Refining a nanobody against a Desulfobotulus helix-turn-helix protein

The target is a helix-turn-helix protein from Desulfobotulus: MNDINAILYEALIQNREDQALVPQVATMAGMAARTVYEYCADPRRTPDIRAIRAAFAVTQSPTIKMLLEPPGWRLVPVADLATPQTDSLSREIEDVVIHTGKLLQHLREGLKSRETATVVKTARLIGRLETEVMEVRRLFEDTIRQGGEWEMSSL

The starting nanobody, numbered sequentially along its chain, is: QVQLQESGGGLVQPGGSLRLSCAASGSITDILMAGWYRQTPGNQRELVATISGKGNPRYADSLKGRFTISRENAENTVYLQMNSLKPEDTAIYYCKYMDFINDYYPEEYWGQGTQVTVSS

All structures and outcomes here are computed predictions, not measurements.

What happens to binding when the binder carries L32->R, replacing a CDR1 leucine that rests against the target's Y37, E38 and A41? Predicted binding deteriorates sharply, and no reliable complex emerges. Although arginine could in principle pair with E38, this spot probably suits a compact, nonpolar side chain better.

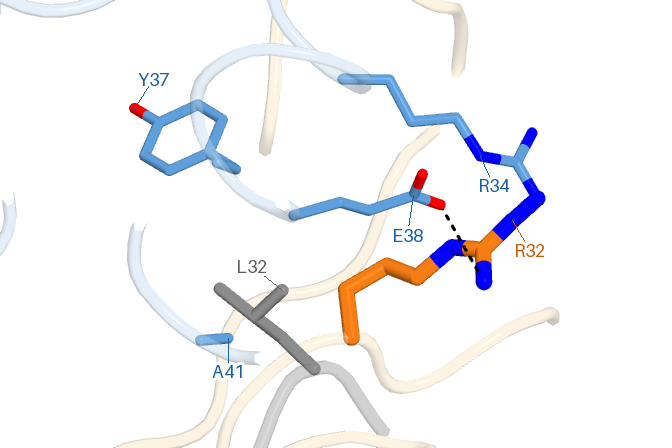
L32->R, with the old side chain in gray, the new one in orange, and target residues R34, Y37, E38 and A41 in blue. The close-ups each come from a single predicted structure, whose polar contacts are dashed; the discussion ignores those that don't recur across predictions.

After L32->H/K54->R/Y104->K, which replaces that same leucine, a CDR2 lysine near the target's R45 and a CDR3 tyrosine grazing the target's Y37, how well does this binder bind? Far less well than the start, the prediction says, with no dependable placement. Histidine is more polar than leucine, and arginine keeps a positive charge beside R45, but the three effects cannot be separated.

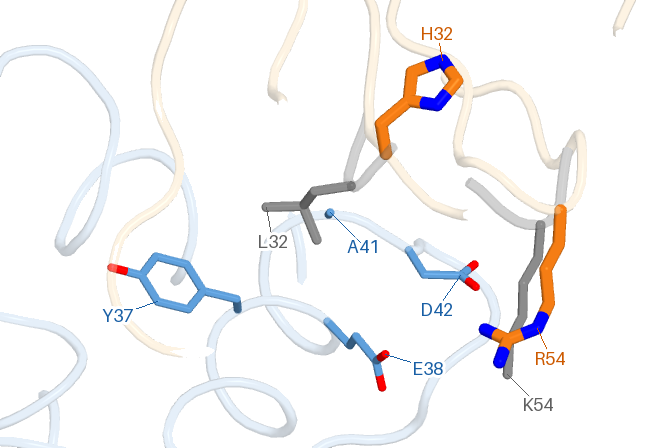
L32->H/K54->R laid onto the earlier design's pose, beside target Y37, E38, A41 and D42.

In CDR2, S52 lies against the target's D42, while R58 touches the target's N5 and A6 and hydrogen-bonds to the backbone of its C40. In CDR3, P106 meets the target's Y37. What's the verdict on S52->Y/R58->A/P106->I? Strongly unfavourable, with much weaker predicted binding and no trustworthy pose. Alanine cannot make the arginine's hydrogen bond, and tyrosine may crowd D42, though no single change can be blamed.

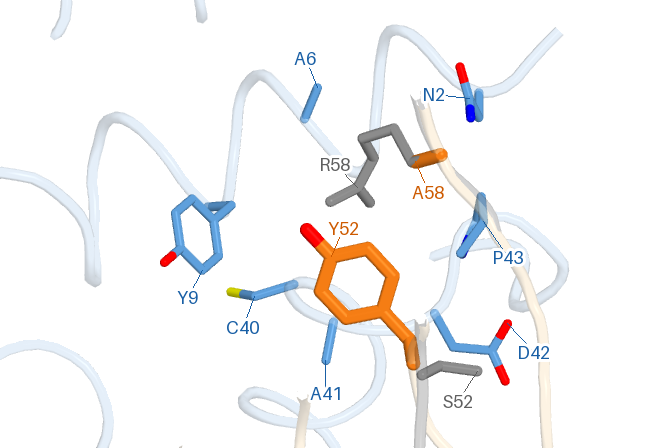
S52->Y/R58->A laid onto the earlier design's pose, with target residues including A6, C40, D42 and P43.

M33 in CDR1 sits against the target's Y9 and A41, and Y105 in CDR3 against its Q19 and P23. How would you characterise the impact of M33->Q/R58->A/Y105->H, which also removes the arginine reaching the target's C40? The modelled bound state is destabilised relative to the start. Q33 hydrogen-bonds to Y9 and still meets A41, but H105 keeps only P23, and A58 just brushes the target's P43. The new polar contact may not repay the lost ones.

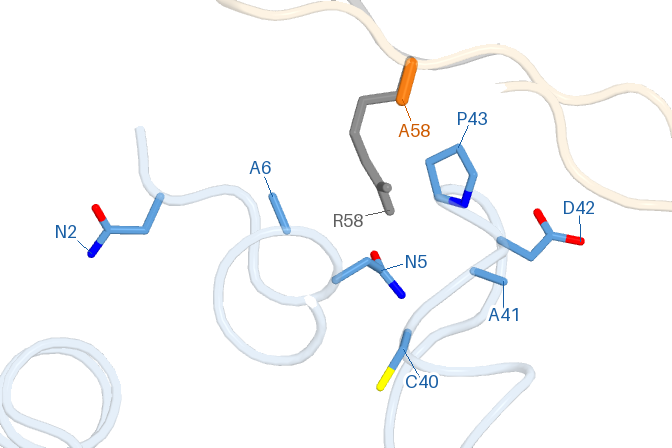
R58->A, with target residues including N5, A6, C40 and P43.

What happens to binding with M98->L, at a CDR3 position that leans on the target's I13? Binding is predicted to deteriorate. L98 hardly reaches I13, which suggests that being hydrophobic is not enough here and that methionine's longer, flexible chain helps span the gap.

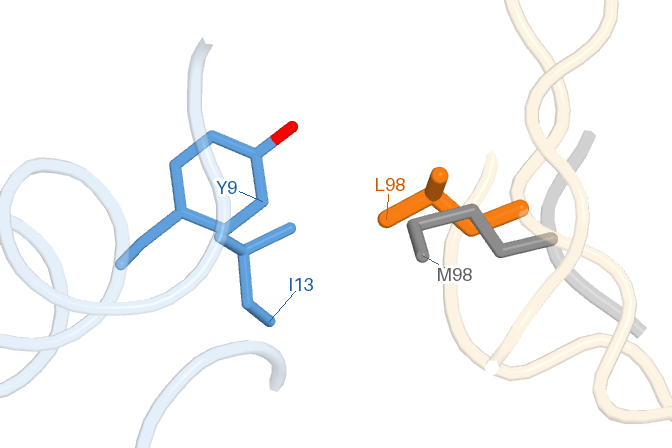
M98->L beside target Y9 and I13.

D30 in CDR1 forms a salt bridge with the target's R34, and K96 in CDR3 hydrogen-bonds to the target's Y9. After D30->Y/K96->D/P106->I, which also replaces the proline against the target's Y37, how well does this binder bind? It is expected to bind far less well than the start, and its position on the target becomes uncertain. Disturbing two polar anchors at once is a plausible cause, though neither is tested alone.

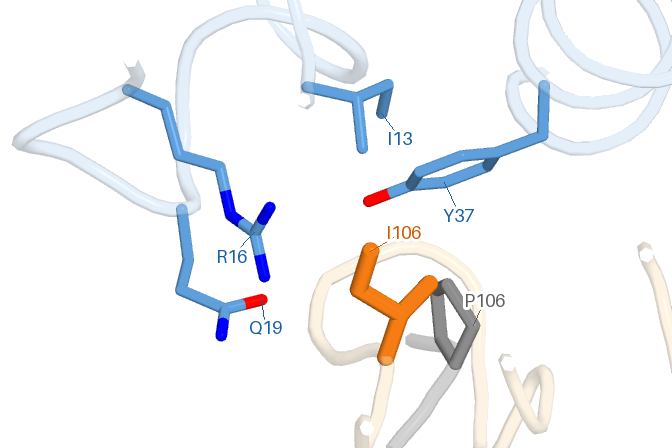
P106->I among target I13, R16, Q19 and Y37.

What's the verdict on R58->A by itself, removing the side chain that meets the target's N5, A6 and C40? Very unfavourable: computed binding is much weaker, with no convincing complex. This isolates the arginine as important, probably for its reach and hydrogen bonding. The contacts do not explain why the same change costs less alongside M33->Q/Y105->H.

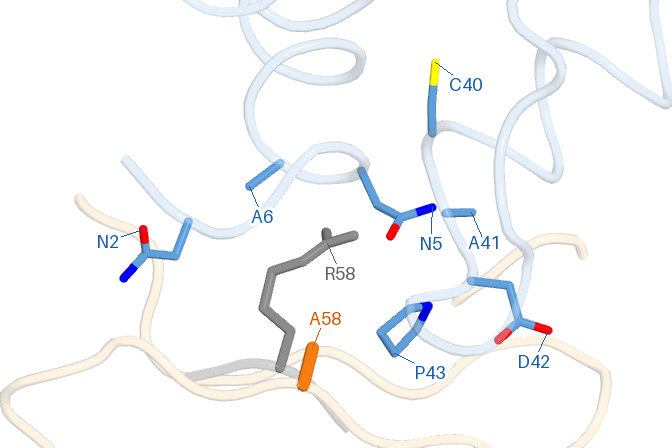
R58->A, with target residues including N5, A6, C40 and D42.

How would you characterise the impact of R58->Y, which puts an aromatic ring where the arginine meets those same residues? The predicted bound state is greatly destabilised, leaving no pose firm enough to interpret. Bulk alone seems a poor substitute for a flexible, positively charged side chain.

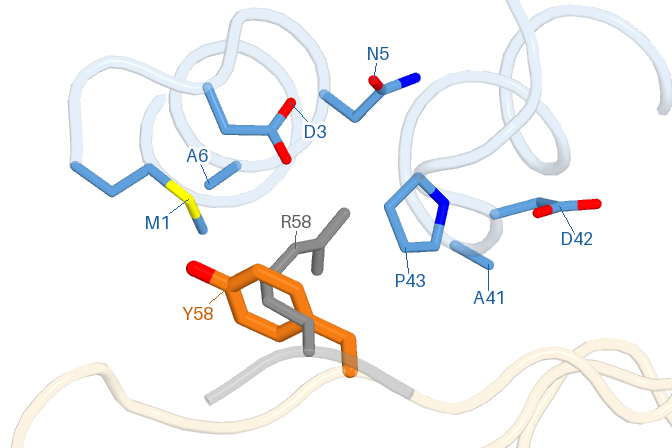
R58->Y, with target residues including D3, N5, A6 and P43.

What happens to binding when the binder carries P57->I, at a CDR2 proline that only skims the target's P43? Predicted binding deteriorates. I57 makes equally faint contact, and the binder's S52 even gains a hydrogen bond to the target's D42, so the contacts do not account for the loss. Proline's rigidity may help hold the loop in shape.

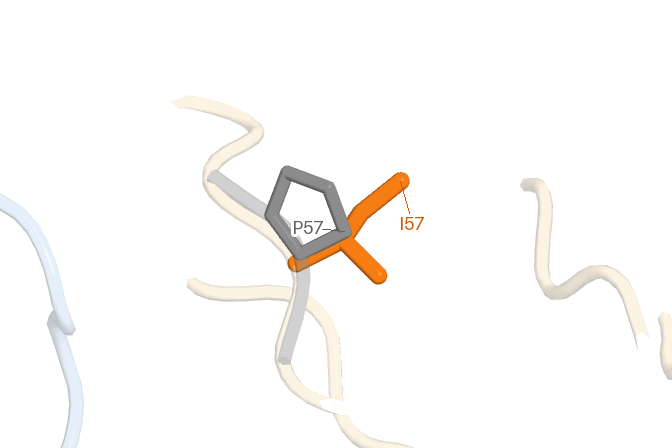
P57->I, with no target residue close enough to be drawn.

After P106->M, replacing the CDR3 proline that rests on the target's Y37, how well does this binder bind? Better than the start, according to the prediction, so it becomes the best design so far and the change is carried forward. M106 still lies against Y37, and its backbone now hydrogen-bonds to the target's Q19. Elsewhere, the binder's S52 gains a hydrogen bond to the target's D42, and M98 reaches the target's Y9. Replacing proline frees a backbone NH and loosens the chain, which may let the loop settle more closely.

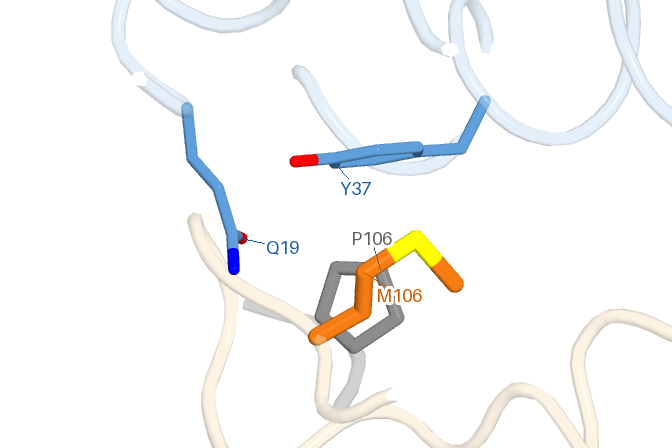
P106->M beside target Q19 and Y37.

In this new design, the binder's R58 forms a salt bridge with the target's D3 and touches its P43. What's the verdict on R58->S? Unfavourable, with weaker predicted binding. The binder shifts, bringing S58 against the target's R44, while its L32, M98 and D103 pick up the target's R34, A41 and A33, respectively. However, M33 leaves the target's Y9, and both S52 and N56 lose their hydrogen bonds to the target's D42. The long arginine probably helps keep CDR2 in register.

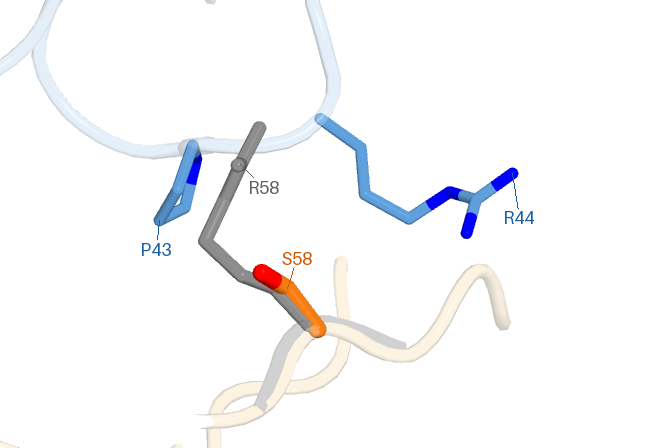
R58->S with the old binder laid onto the new pose, beside target P43 and R44.

The binder's L32 contacts the target's Y37, E38 and A41. In CDR3, F100 lies against the target's R34 and Y37, and Y104 makes a backbone hydrogen bond to that same Y37. How would you characterise the impact of L32->Y/F100->L/Y104->F? The modelled bound state is severely destabilised, and the binder cannot be placed with confidence. A larger residue at 32 and a lost ring at 100 may spoil the fit around the target's tyrosine, but their shares are unknown.

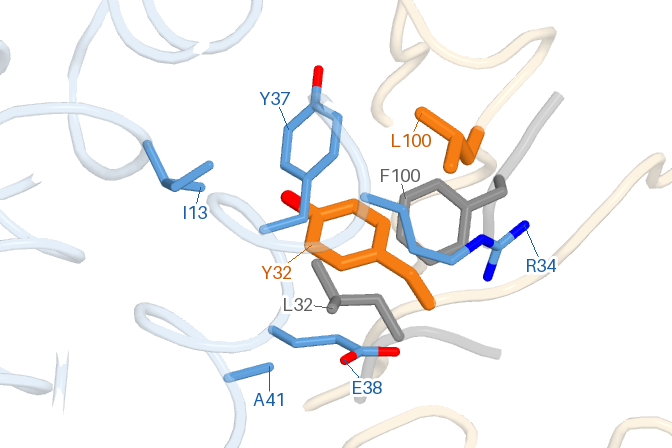
L32->Y/F100->L, with target residues including R34, Y37, E38 and A41.

Within CDR3, D99 has no lasting target contact, Y105 touches the target's Q19 and P23, and M106 engages the target's Q19 and Y37. What happens to binding with D99->N/Y105->R/M106->T? Predicted binding improves, and all three changes enter the best design so far. N99 still has no steady partner, and R105 only grazes Q19 and Y37. T106 keeps both of the methionine's contacts and adds backbone and side-chain hydrogen bonds to the target's R16. The binder's D103 gains a salt bridge with the target's R34, while L32 and M98 lose the target's E38 and Y9, respectively. Threonine's hydroxyl plausibly suits this polar loop of the target, although the round does not isolate it.

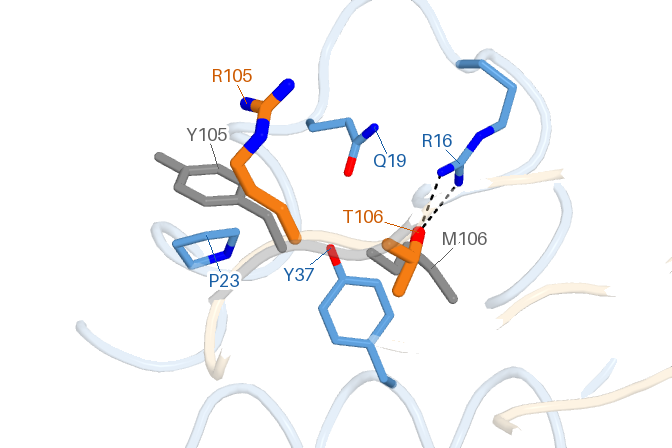
Y105->R/M106->T among target R16, Q19, P23 and Y37.

After E108->W, at a CDR3 glutamate lying against the target's R16, how well does this binder bind? About as well as the best design so far, by prediction, so E108 stays. W108 rests on the target's E17 and D18. The binder's K96 gains a salt bridge with E17, its L32 regains the target's E38, and its own framework Y37 hydrogen-bonds to the target's Y9. Meanwhile, Y104 and T106 lose their backbone hydrogen bonds to the target's Y37 and Q19, respectively. Gains and losses appear to cancel.

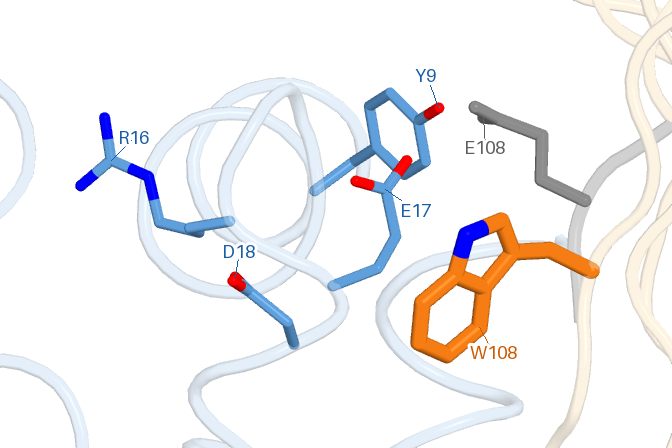
E108->W beside target Y9, R16, E17 and D18.

What's the verdict on R105->F, replacing the CDR3 arginine that lightly brushes the target's Q19 and Y37? Neutral. Predicted binding is essentially unchanged, and R105 stays. F105 settles against the target's Q19 and P23, much as the original tyrosine does, and L32 regains the target's E38, but T106 loses its backbone hydrogen bond to Q19. A ring at 105 seems optional in this setting.

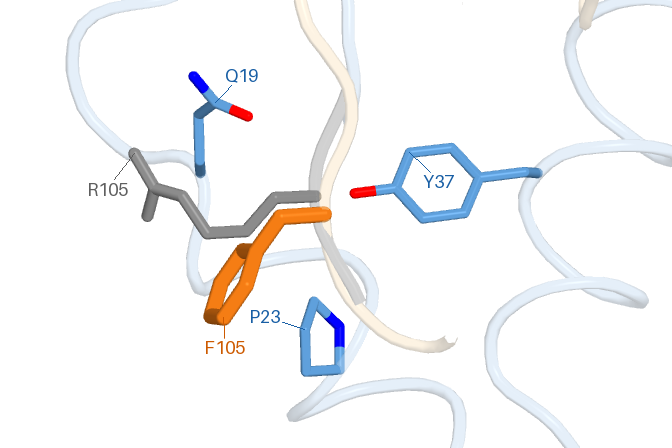
R105->F beside target Q19, P23 and Y37.

The binder's M98 rests on the target's I13, F100 on the target's R34 and Y37, and R105 only faintly on the target's Q19 and Y37. How would you characterise the impact of M98->I/F100->V/R105->Q? The computed bound state is greatly destabilised, with no credible arrangement of the two proteins. Shorter, branched residues at 98 and 100 may fall short of their partners, in keeping with M98->L, though the combined changes leave the cause open.

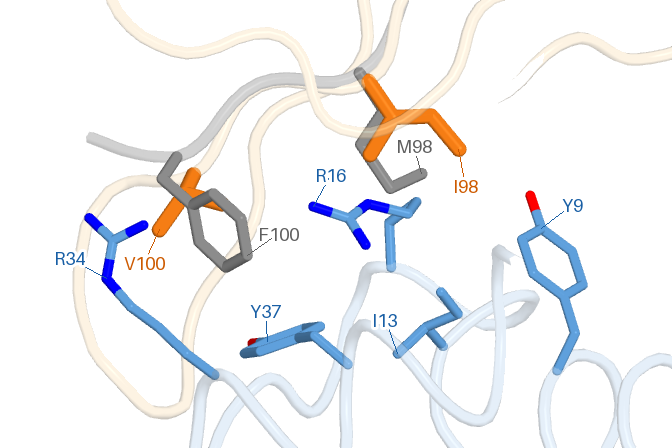
M98->I/F100->V laid onto the earlier design's pose, with target residues including I13, R34 and Y37.

The binder's K54 sits near the like-charged target R45, R105 skims the target's Q19 and Y37, and T106 bonds to the target's R16 and Q19 while touching Y37. What happens to binding with K54->D/R105->W/T106->F? Binding is expected to deteriorate, so none is kept. D54 forms a salt bridge with R45 but also lies near the target's negative D42. W105 covers the target's Q19, A20 and P23. F106 meets the target's I13, Q19 and Y37 and keeps the backbone bond to Q19, but has none to R16. The binder's M98 and Y104 also pick up the target's Y9 and A33, respectively. The added packing may not make up for lost hydrogen bonds and a new repulsion.

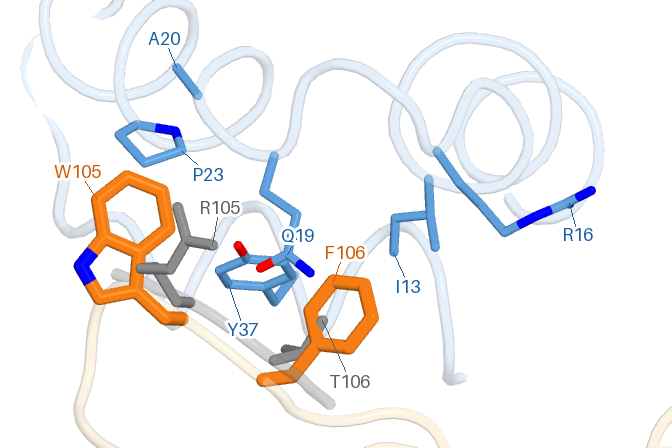
R105->W/T106->F among target I13, R16, Q19, A20, P23 and Y37.

Which design comes out best overall? It is the one carrying D99->N/Y105->R/P106->T relative to the start. It is predicted to bind far better than the starting nanobody, with moderate confidence in the modelled interface.

Its sequence is: QVQLQESGGGLVQPGGSLRLSCAASGSITDILMAGWYRQTPGNQRELVATISGKGNPRYADSLKGRFTISRENAENTVYLQMNSLKPEDTAIYYCKYMNFINDYRTEEYWGQGTQVTVSS

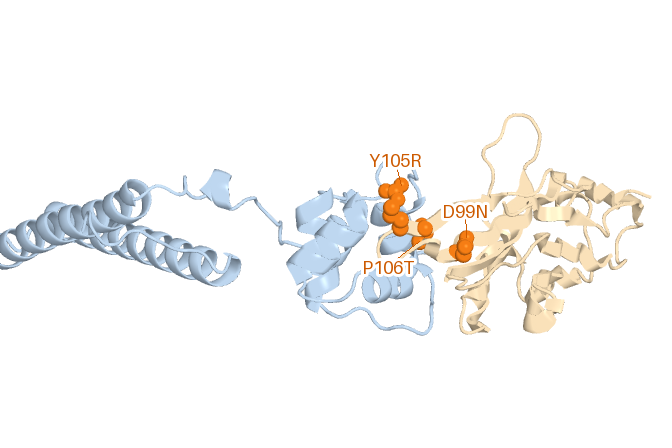
The whole final complex, with the target in pale blue, the binder in pale orange and the side chains that differ from the start as orange spheres.

What does this target want from a binder? The predictions favour a closely fitted nonpolar centre: binder L32 against target Y37 and A41, M33 against target Y9 and A41, a long M98 reaching target I13, and an aromatic F100 on target R34 and Y37. Around it, the best design pairs acidic D30 and D103 with target R34, and hydrogen-bonds S52 and N56 to target D42, K96 to target Y9 and the Y104 backbone to target Y37. Arginine is favoured at binder position 58, where it can reach target D3. At 106, methionine improves on proline, and the best combination has threonine bonding to target R16 and Q19. Positions 105 and 108 appear more forgiving.

The predictions argue against arginine at 32, leucine at 98, isoleucine in place of P57, and alanine, serine or tyrosine at 58. They also give no reason to add large rings just to touch more of the target, particularly when hydrogen bonds from CDR3 are lost in exchange.